# Side-chain replacements in a minibinder for a TerB family protein

The target is a bacterial TerB family tellurite resistance protein, or possibly one domain of it.

Target sequence: MAQPKSHLEIALASIPVFTNDGTLDVTELQKLLDLALRDATVDEDEKRVLGNIFKQAELGTLDPEVQRRIDQARRQHGIPA

Starting minibinder: SSSDDDLIILAQIPKKHLNILKKKYGDDYEVEVYPISEAYSKLEEIDDKFGLGDKPIKILTNEELKKIAKKYDPDYKPSKNKKGDVIVIIKKR

Modelled complex:
Amino acid sequence: MAQPKSHLEIALASIPVFTNDGTLDVTELQKLLDLALRDATVDEDEKRVLGNIFKQAELGTLDPEVQRRIDQARRQHGIPA
Amino acid sequence: SSSDDDLIILAQIPKKHLNILKKKYGDDYEVEVYPISEAYSKLEEIDDKFGLGDKPIKILTNEELKKIAKKYDPDYKPSKNKKGDVIVIIKKR
């Protein structure tokens, strides 16, 4: 692949999070954010994909630290709630 | 607008249990199956044609897979590692 698209990598990385135990943890959240910030900015495709992932994670049980980091990422990067 | 016709459903499931998704989604959806190593290329093809960033994406959770399996495969066991898993991409026909 000549130029990987971060939103596709984020979508792929999130699949096992939900299909294995269904709970997003801090390590997994940081991995997704690192993929999104690889190009120094979070573009609109990444914002939509991350927004969908965050909404889906919030339907399950989240560690309060994970919830706080999601809220921070939404504010810092303009990710839709 | 926000119809289910635009929905892209993603899952990772043991290959031996693929039939639960084919039975659940039947003929109404295209159920495409790929090795994990090929999943990025296939998502990229879909993105180039349809713009995945613009579509709602739903990832099937462990709980949703268990609910589907209650109907179609009582021997279903969730994946604990990636060995034997495939990526399933489901979209409306």

Every structure here, and every gain, loss or tie, is a computed estimate rather than a measurement.

## D47L and I87V

The starting design is the first incumbent, the best so far. Its Asp47 forms a salt bridge with target Lys5, hydrogen-bonds to His7 and touches Leu8, while its Ile87 rests against target Ile15. Would you regret ordering D47L with I87V?

Result: Probably, as predicted binding falls sharply. The variant cannot be placed reliably on the target, so its contacts are unknown. Leucine cannot make aspartate's polar bonds, a plausible cause, though the shorter Val87 may also matter.

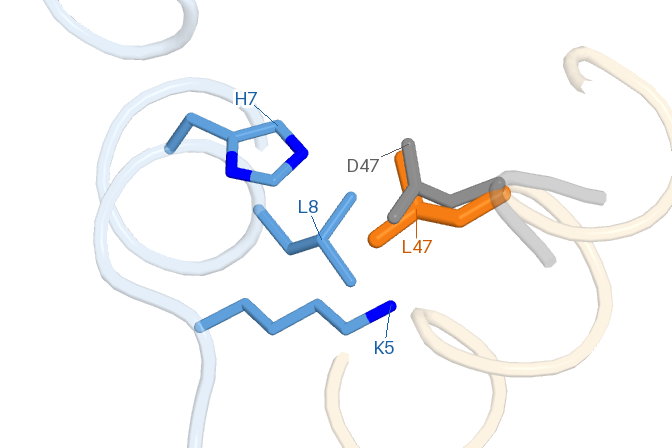
D47L laid onto the earlier pose near target Lys5, His7 and Leu8, with the old side chain gray, the new one orange and target residues blue, as in the other close-ups. In every panel, a dashed line is a polar contact in that particular model; the text follows the consensus of the predictions, so the two can differ.

## D54K and E63K

Binder Asp54 forms a salt bridge with target Arg48 but lies near the like-charged Asp45. Binder Glu63 has no lasting contact. Is there any benefit from making both lysine?

Result: Yes, a predicted benefit, and this variant becomes the incumbent. Lys54 lies against Arg48, while Lys63 stays free. Binder Gln12 now meets target Thr19, and binder Ile57 gains a backbone hydrogen bond to target Asn52. Relief of repulsion from Asp45 may help, but the replacements are not tested separately.

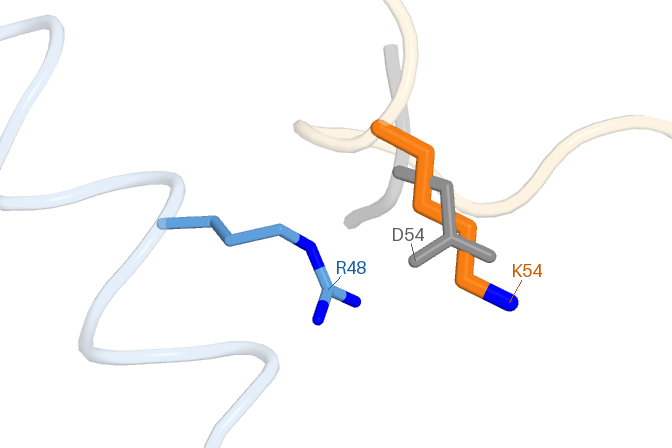
D54K beside target Arg48.

## E44D and K54D

Binder Glu44 touches target Leu8, and binder Lys54 touches Arg48. Consider shortening the first and returning the second to aspartate. Does that raise, lower or preserve binding?

Result: It lowers predicted binding, so the incumbent stays. Asp44 makes no lasting contact, and Asp54 only grazes Asp45 and Arg48. Binder Tyr40 shifts toward target Leu12, giving up Pro4, Lys5 and Leu8. Shorter reach at 44 or renewed repulsion at 54 could be responsible.

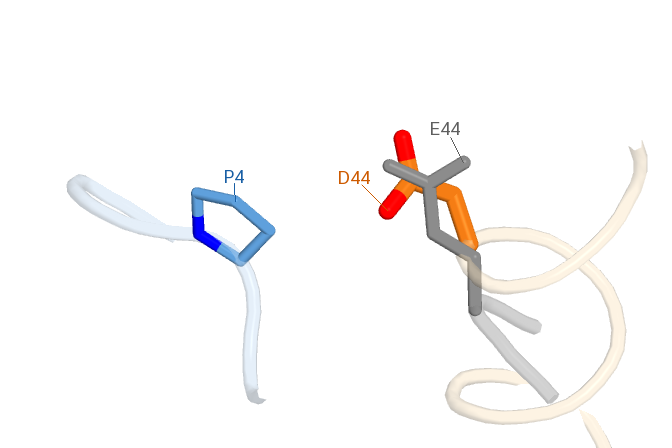
E44D and target Pro4, with the old binder laid onto the new pose.

## Y40F

Tyr40, in the binder's second helix, sits against target Pro4 and Leu8 and hydrogen-bonds to the backbone of Lys5. Phenylalanine is the same ring without the hydroxyl. Up, down or flat: where does binding go?

Result: Far down in the prediction, and the variant is dropped. Phe40 touches Leu8, Glu9 and Leu12, but the Pro4 contact and the hydrogen bond vanish. Even the distant bond between binder Ile57 and target Asn52 goes. The hydroxyl appears to fix the ring's position, and perhaps the whole binder's.

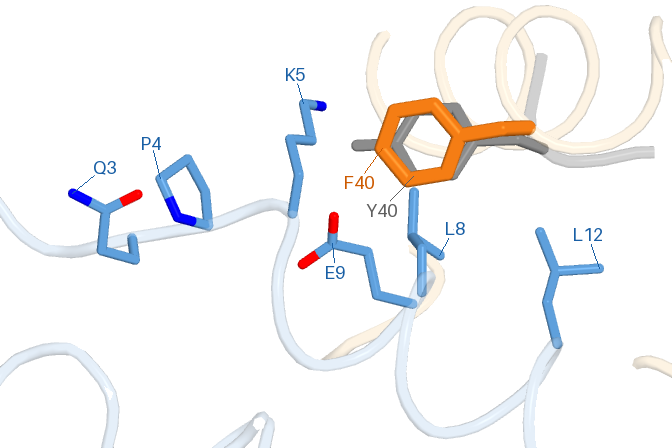
Y40F among target Gln3, Pro4, Lys5, Leu8, Glu9 and Leu12.

## Y40R and G53H

The incumbent's Tyr40 holds target Pro4, Lys5 and Leu8, while its loop residue Gly53 brushes Arg48 and Asn52. Is a variant with Y40R and G53H worth pursuing?

Result: No, it is predicted to bind worse. His53 gains a hydrogen bond to target Asp45 and touches Arg48, but Arg40 contacts only Leu12. Arginine can donate hydrogen bonds, yet here it does not reproduce tyrosine's, which may outweigh anything histidine adds.

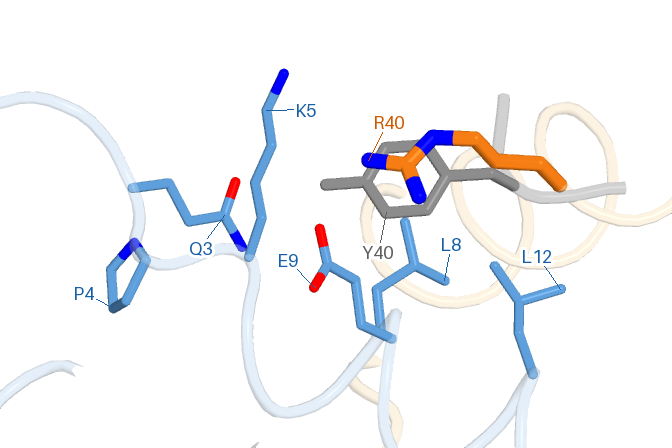
Y40R with target Gln3, Pro4, Lys5, Leu8, Glu9 and Leu12.

## T61G and L65I

Binder Thr61 leans on target Phe18, and binder Leu65 grazes Thr19. Would ordering T61G with L65I be a cause for regret?

Result: Probably, since modelled binding weakens, and the incumbent stays. Gly61 only skims Phe18 and Gln56, and Ile65 has no persistent partner. Glycine removes a side chain and loosens a loop, while isoleucine suits a helix less well than leucine. Either could contribute.

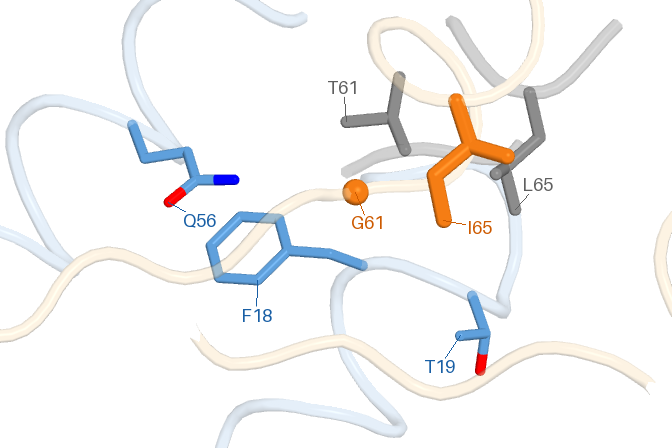
T61G and L65I near target Phe18, Thr19 and Gln56.

## I57F

Ile57, on the binder's third strand, engages the target only through a backbone hydrogen bond to Asn52. Does phenylalanine bring any benefit?

Result: Yes, predicted binding improves, making this the new incumbent. Phe57 keeps the hydrogen bond and settles against target Val49, Asn52 and Ile53. Binder Gln12 and Leu65 also gain interactions with target Thr19. The larger ring probably covers a hydrophobic patch that isoleucine leaves unused.

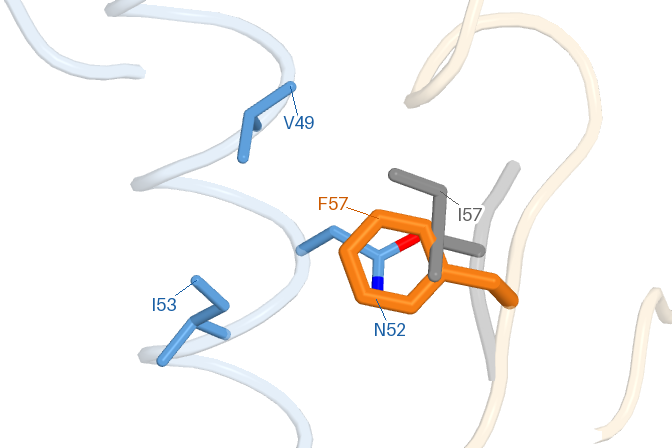
I57F beside target Val49, Asn52 and Ile53.

## N62Q

Asn62, at the start of the binder's third helix, hydrogen-bonds to the backbones of target Phe18 and Asn20. Consider glutamine, one carbon longer. Does it raise, lower or preserve binding?

Result: It roughly preserves predicted binding, and the incumbent stays. Gln62 bonds to the backbone of target Thr19 instead, while binder Gln12 and Leu65 lose their hold on that residue. Asparagine's particular bonds seem to be replaceable.

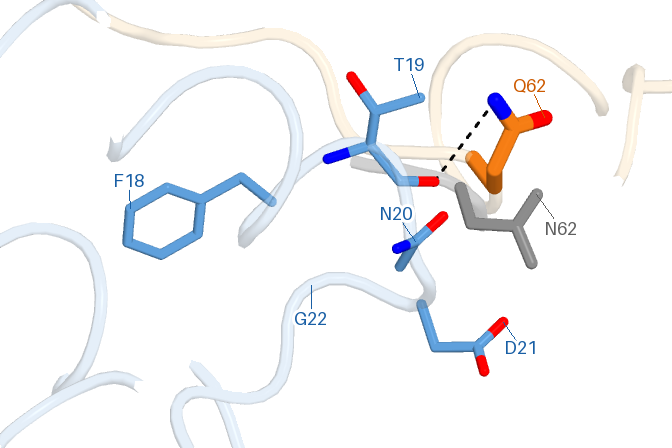
N62Q alongside target Phe18, Thr19, Asn20, Asp21 and Gly22.

## L10Y and Y40D

Leu10, on the binder's first strand, touches target Ile15, and binder Tyr40 engages Pro4, Lys5 and Leu8. Is binding up, down or flat after L10Y with Y40D?

Result: Steeply down, by prediction, so neither is kept. Tyr10 still meets Ile15, but Asp40 has no lasting contact. Binder Glu44 loses target Lys5 and Leu8, and binder Asp47 loses its bond to His7. Removing Tyr40 is the likelier cause, given Y40F, although Tyr10 may contribute.

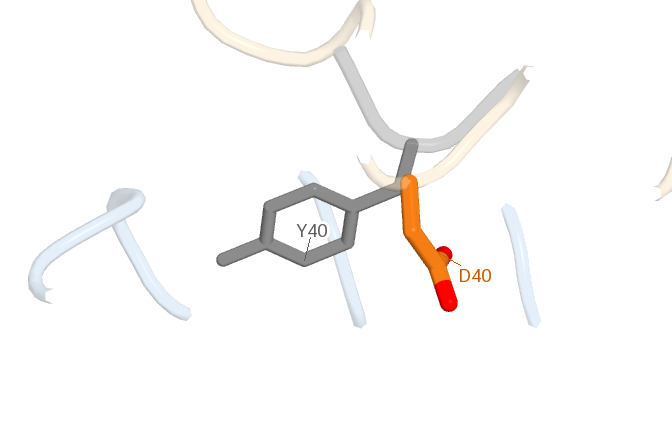
Y40D, with the old binder laid onto the new pose and no target residue close enough to draw.

## K54Y and I59K

Binder Lys54 lies against target Arg48. Binder Ile59 nestles among Ser14, Ile15 and Phe18, with a backbone hydrogen bond to Gln56. Is K54Y with I59K worth pursuing?

Result: No, it is predicted to bind far worse. Tyr54 still touches Arg48, and Lys59 keeps all of isoleucine's partners, so contacts alone do not explain the drop. Placing a charge against hydrophobic Ile15 and Phe18 may be costly, but Tyr54 cannot be ruled out.

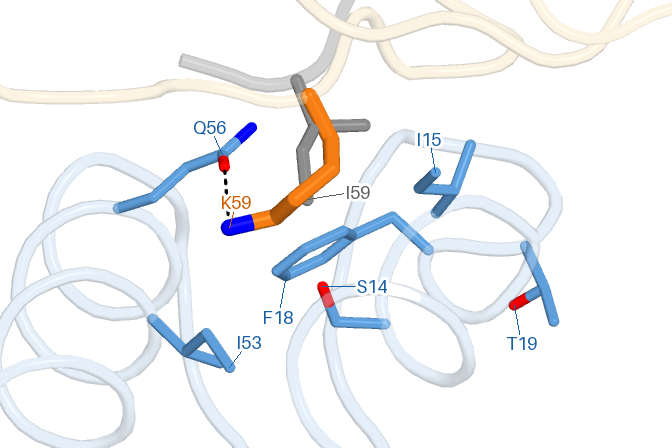
I59K among target Ser14, Ile15, Phe18, Thr19, Ile53 and Gln56.

## L10A

The incumbent's Leu10 touches target Ile15. Would you regret ordering a version with alanine there?

Result: Probably, because expected binding declines, and Leu10 stays. Ala10 still reaches Ile15, so no partner is lost. Its methyl group may bury less hydrophobic surface or support the binder's fold less well.

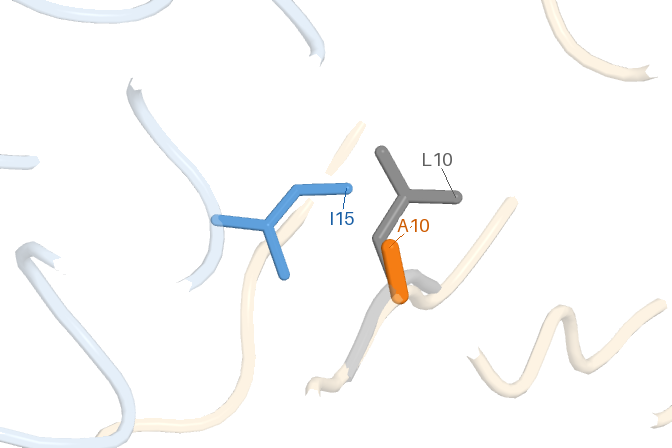
L10A next to target Ile15.

## H17N and G84D

Binder His17 and Gly84 both lie in loops, and neither keeps a contact with the target. Is there any benefit from H17N with G84D?

Result: Yes, a predicted one, and this becomes the incumbent. Neither new residue engages the target. Binder Thr61 gains contact with target Phe18, while binder Gln12, Asn62 and Leu65 lose interactions with Phe18 or Thr19. These contacts do not explain the improvement.

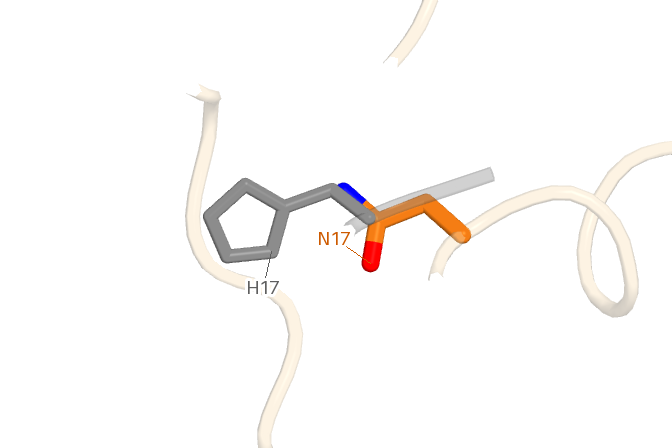
H17N, with no target residue near enough to draw.

## Y40N and I87L

Binder Tyr40 contacts target Pro4, Lys5 and Leu8, and binder Ile87 meets Ile15. Consider Y40N with I87L. Does the pair raise, lower or preserve binding?

Result: It greatly lowers predicted binding and is discarded. Asn40 merely brushes Leu12, Leu87 merely brushes Ile15, and binder Glu44 again loses target Lys5 and Leu8. Asparagine is polar but probably too short to stand in for tyrosine, and the weaker contact at 87 may add to the cost.

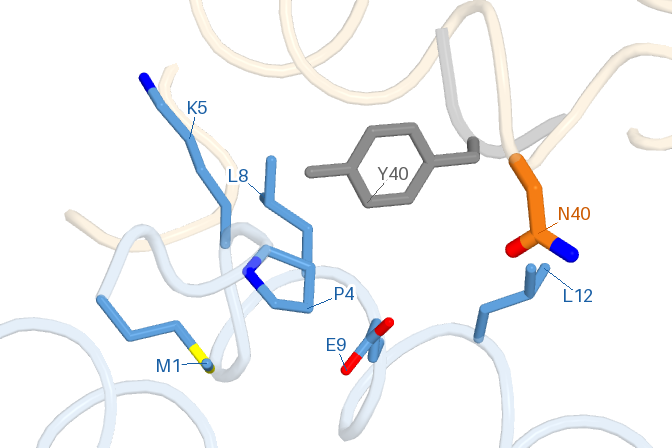
Y40N with target Met1, Pro4, Lys5, Leu8, Glu9 and Leu12.

## L60V and N62P

Binder Leu60 grazes target Phe18 and Thr19, and binder Asn62 now shares a backbone hydrogen bond with Thr19. Up, down or flat after L60V with N62P?

Result: Up in the prediction, giving a new incumbent. Val60 remains peripheral, while Pro62 trades the hydrogen bond for close contact with target Thr19, Asn20 and Asp21. Proline often suits the start of a helix and may steady this one against the target's loop, though valine's share is unknown.

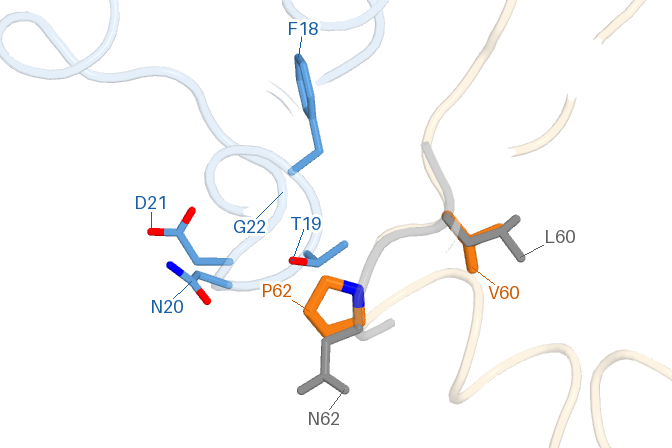
N62P and L60V beside target Phe18, Thr19, Asn20, Asp21 and Gly22.

## F57H and I59S

Binder Phe57 covers target Val49, Asn52 and Ile53, while binder Ile59 covers Ser14, Ile15 and Phe18. Is F57H with I59S worth pursuing?

Result: No, modelled binding is much worse, and the incumbent stays. His57 hydrogen-bonds to Asn52 but leaves Val49 and Ile53. Ser59 keeps Phe18 and the backbone bond to Gln56 but leaves Ser14 and Ile15. These smaller, more polar side chains probably sacrifice too much hydrophobic burial between them.

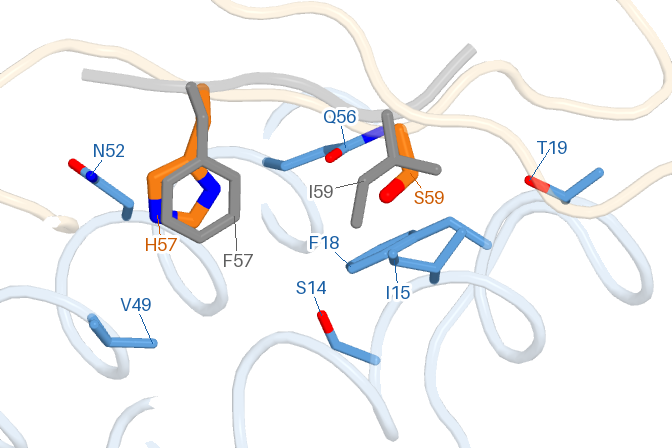
I59S and F57H with target Ser14, Ile15, Phe18, Thr19, Val49, Asn52 and Gln56.

## E44D and F57N

Binder Glu44 touches target Leu8, and binder Phe57 rests on Val49, Asn52 and Ile53. Would you regret ordering E44D with F57N?

Result: Probably, as predicted binding drops heavily, and neither is kept. Asn57 adds a hydrogen bond to Asn52 but abandons the hydrophobic patch. Asp44 moves to target Lys5, and binder Tyr40 loses Pro4, Lys5 and Leu8, as in the earlier variant containing E44D. Both replacements may therefore do harm.

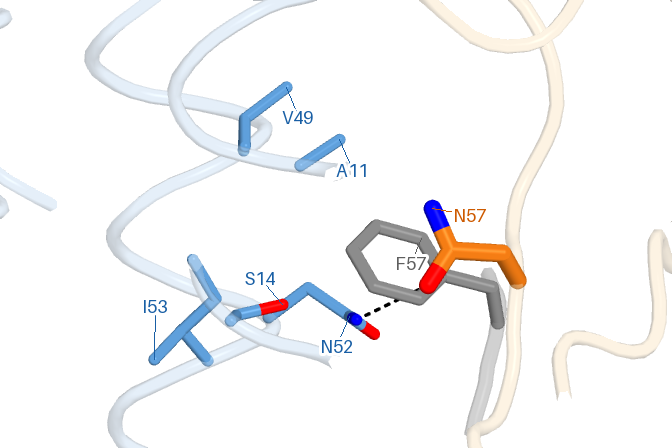
F57N near target Ala11, Ser14, Val49, Asn52 and Ile53.

## The final design

The overall best is the incumbent produced by L60V and N62P, which also carries H17N, D54K, I57F, E63K and G84D. It is predicted to bind far better than the start, with a confidently modelled interface.

Final sequence: SSSDDDLIILAQIPKKNLNILKKKYGDDYEVEVYPISEAYSKLEEIDDKFGLGKKPFKIVTPKELKKIAKKYDPDYKPSKNKKDDVIVIIKKR

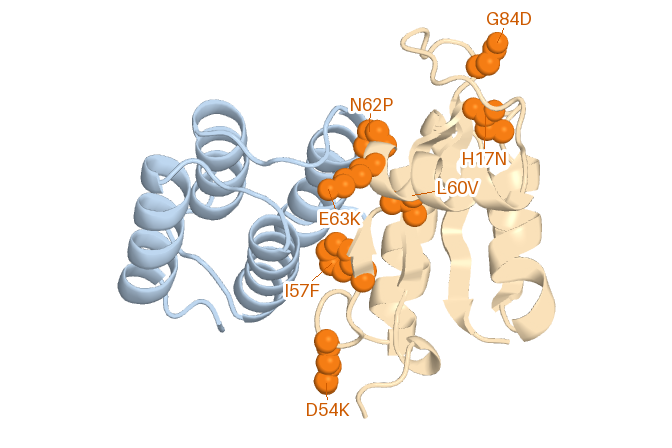
The whole final complex, with the target pale blue, the binder pale orange and side chains that differ from the start as orange spheres.

## What this target wants

Near the target's N-terminus, the predictions favor tyrosine at binder position 40, with its ring against Pro4, Leu8 and Leu12 and a hydrogen bond to the Lys5 backbone. Every variant replacing it fares worse, even with phenylalanine. On the same binder helix, Leu43 covers target Ala11 and Leu12, Glu44 reaches Leu8, and Asp47 bonds to His7.

On the binder's third strand, they favor hydrophobic side chains: Phe57 against target Val49 and Ile53, and Ile59 against Ile15 and Phe18, with backbone bonds to Asn52 and Gln56. Just beyond, binder Thr61 and Pro62 fit the target stretch from Phe18 to Gly22, and binder Lys82 bonds to Asn20. Position 62 tolerates several side chains.

The predictions argue against shrinking binder Leu10 or replacing Tyr40. With less certainty, because these changes come in pairs, they also disfavor polar or charged residues at binder positions 57 and 59, aspartate at 44 or 54, leucine at 47 and glycine at 61.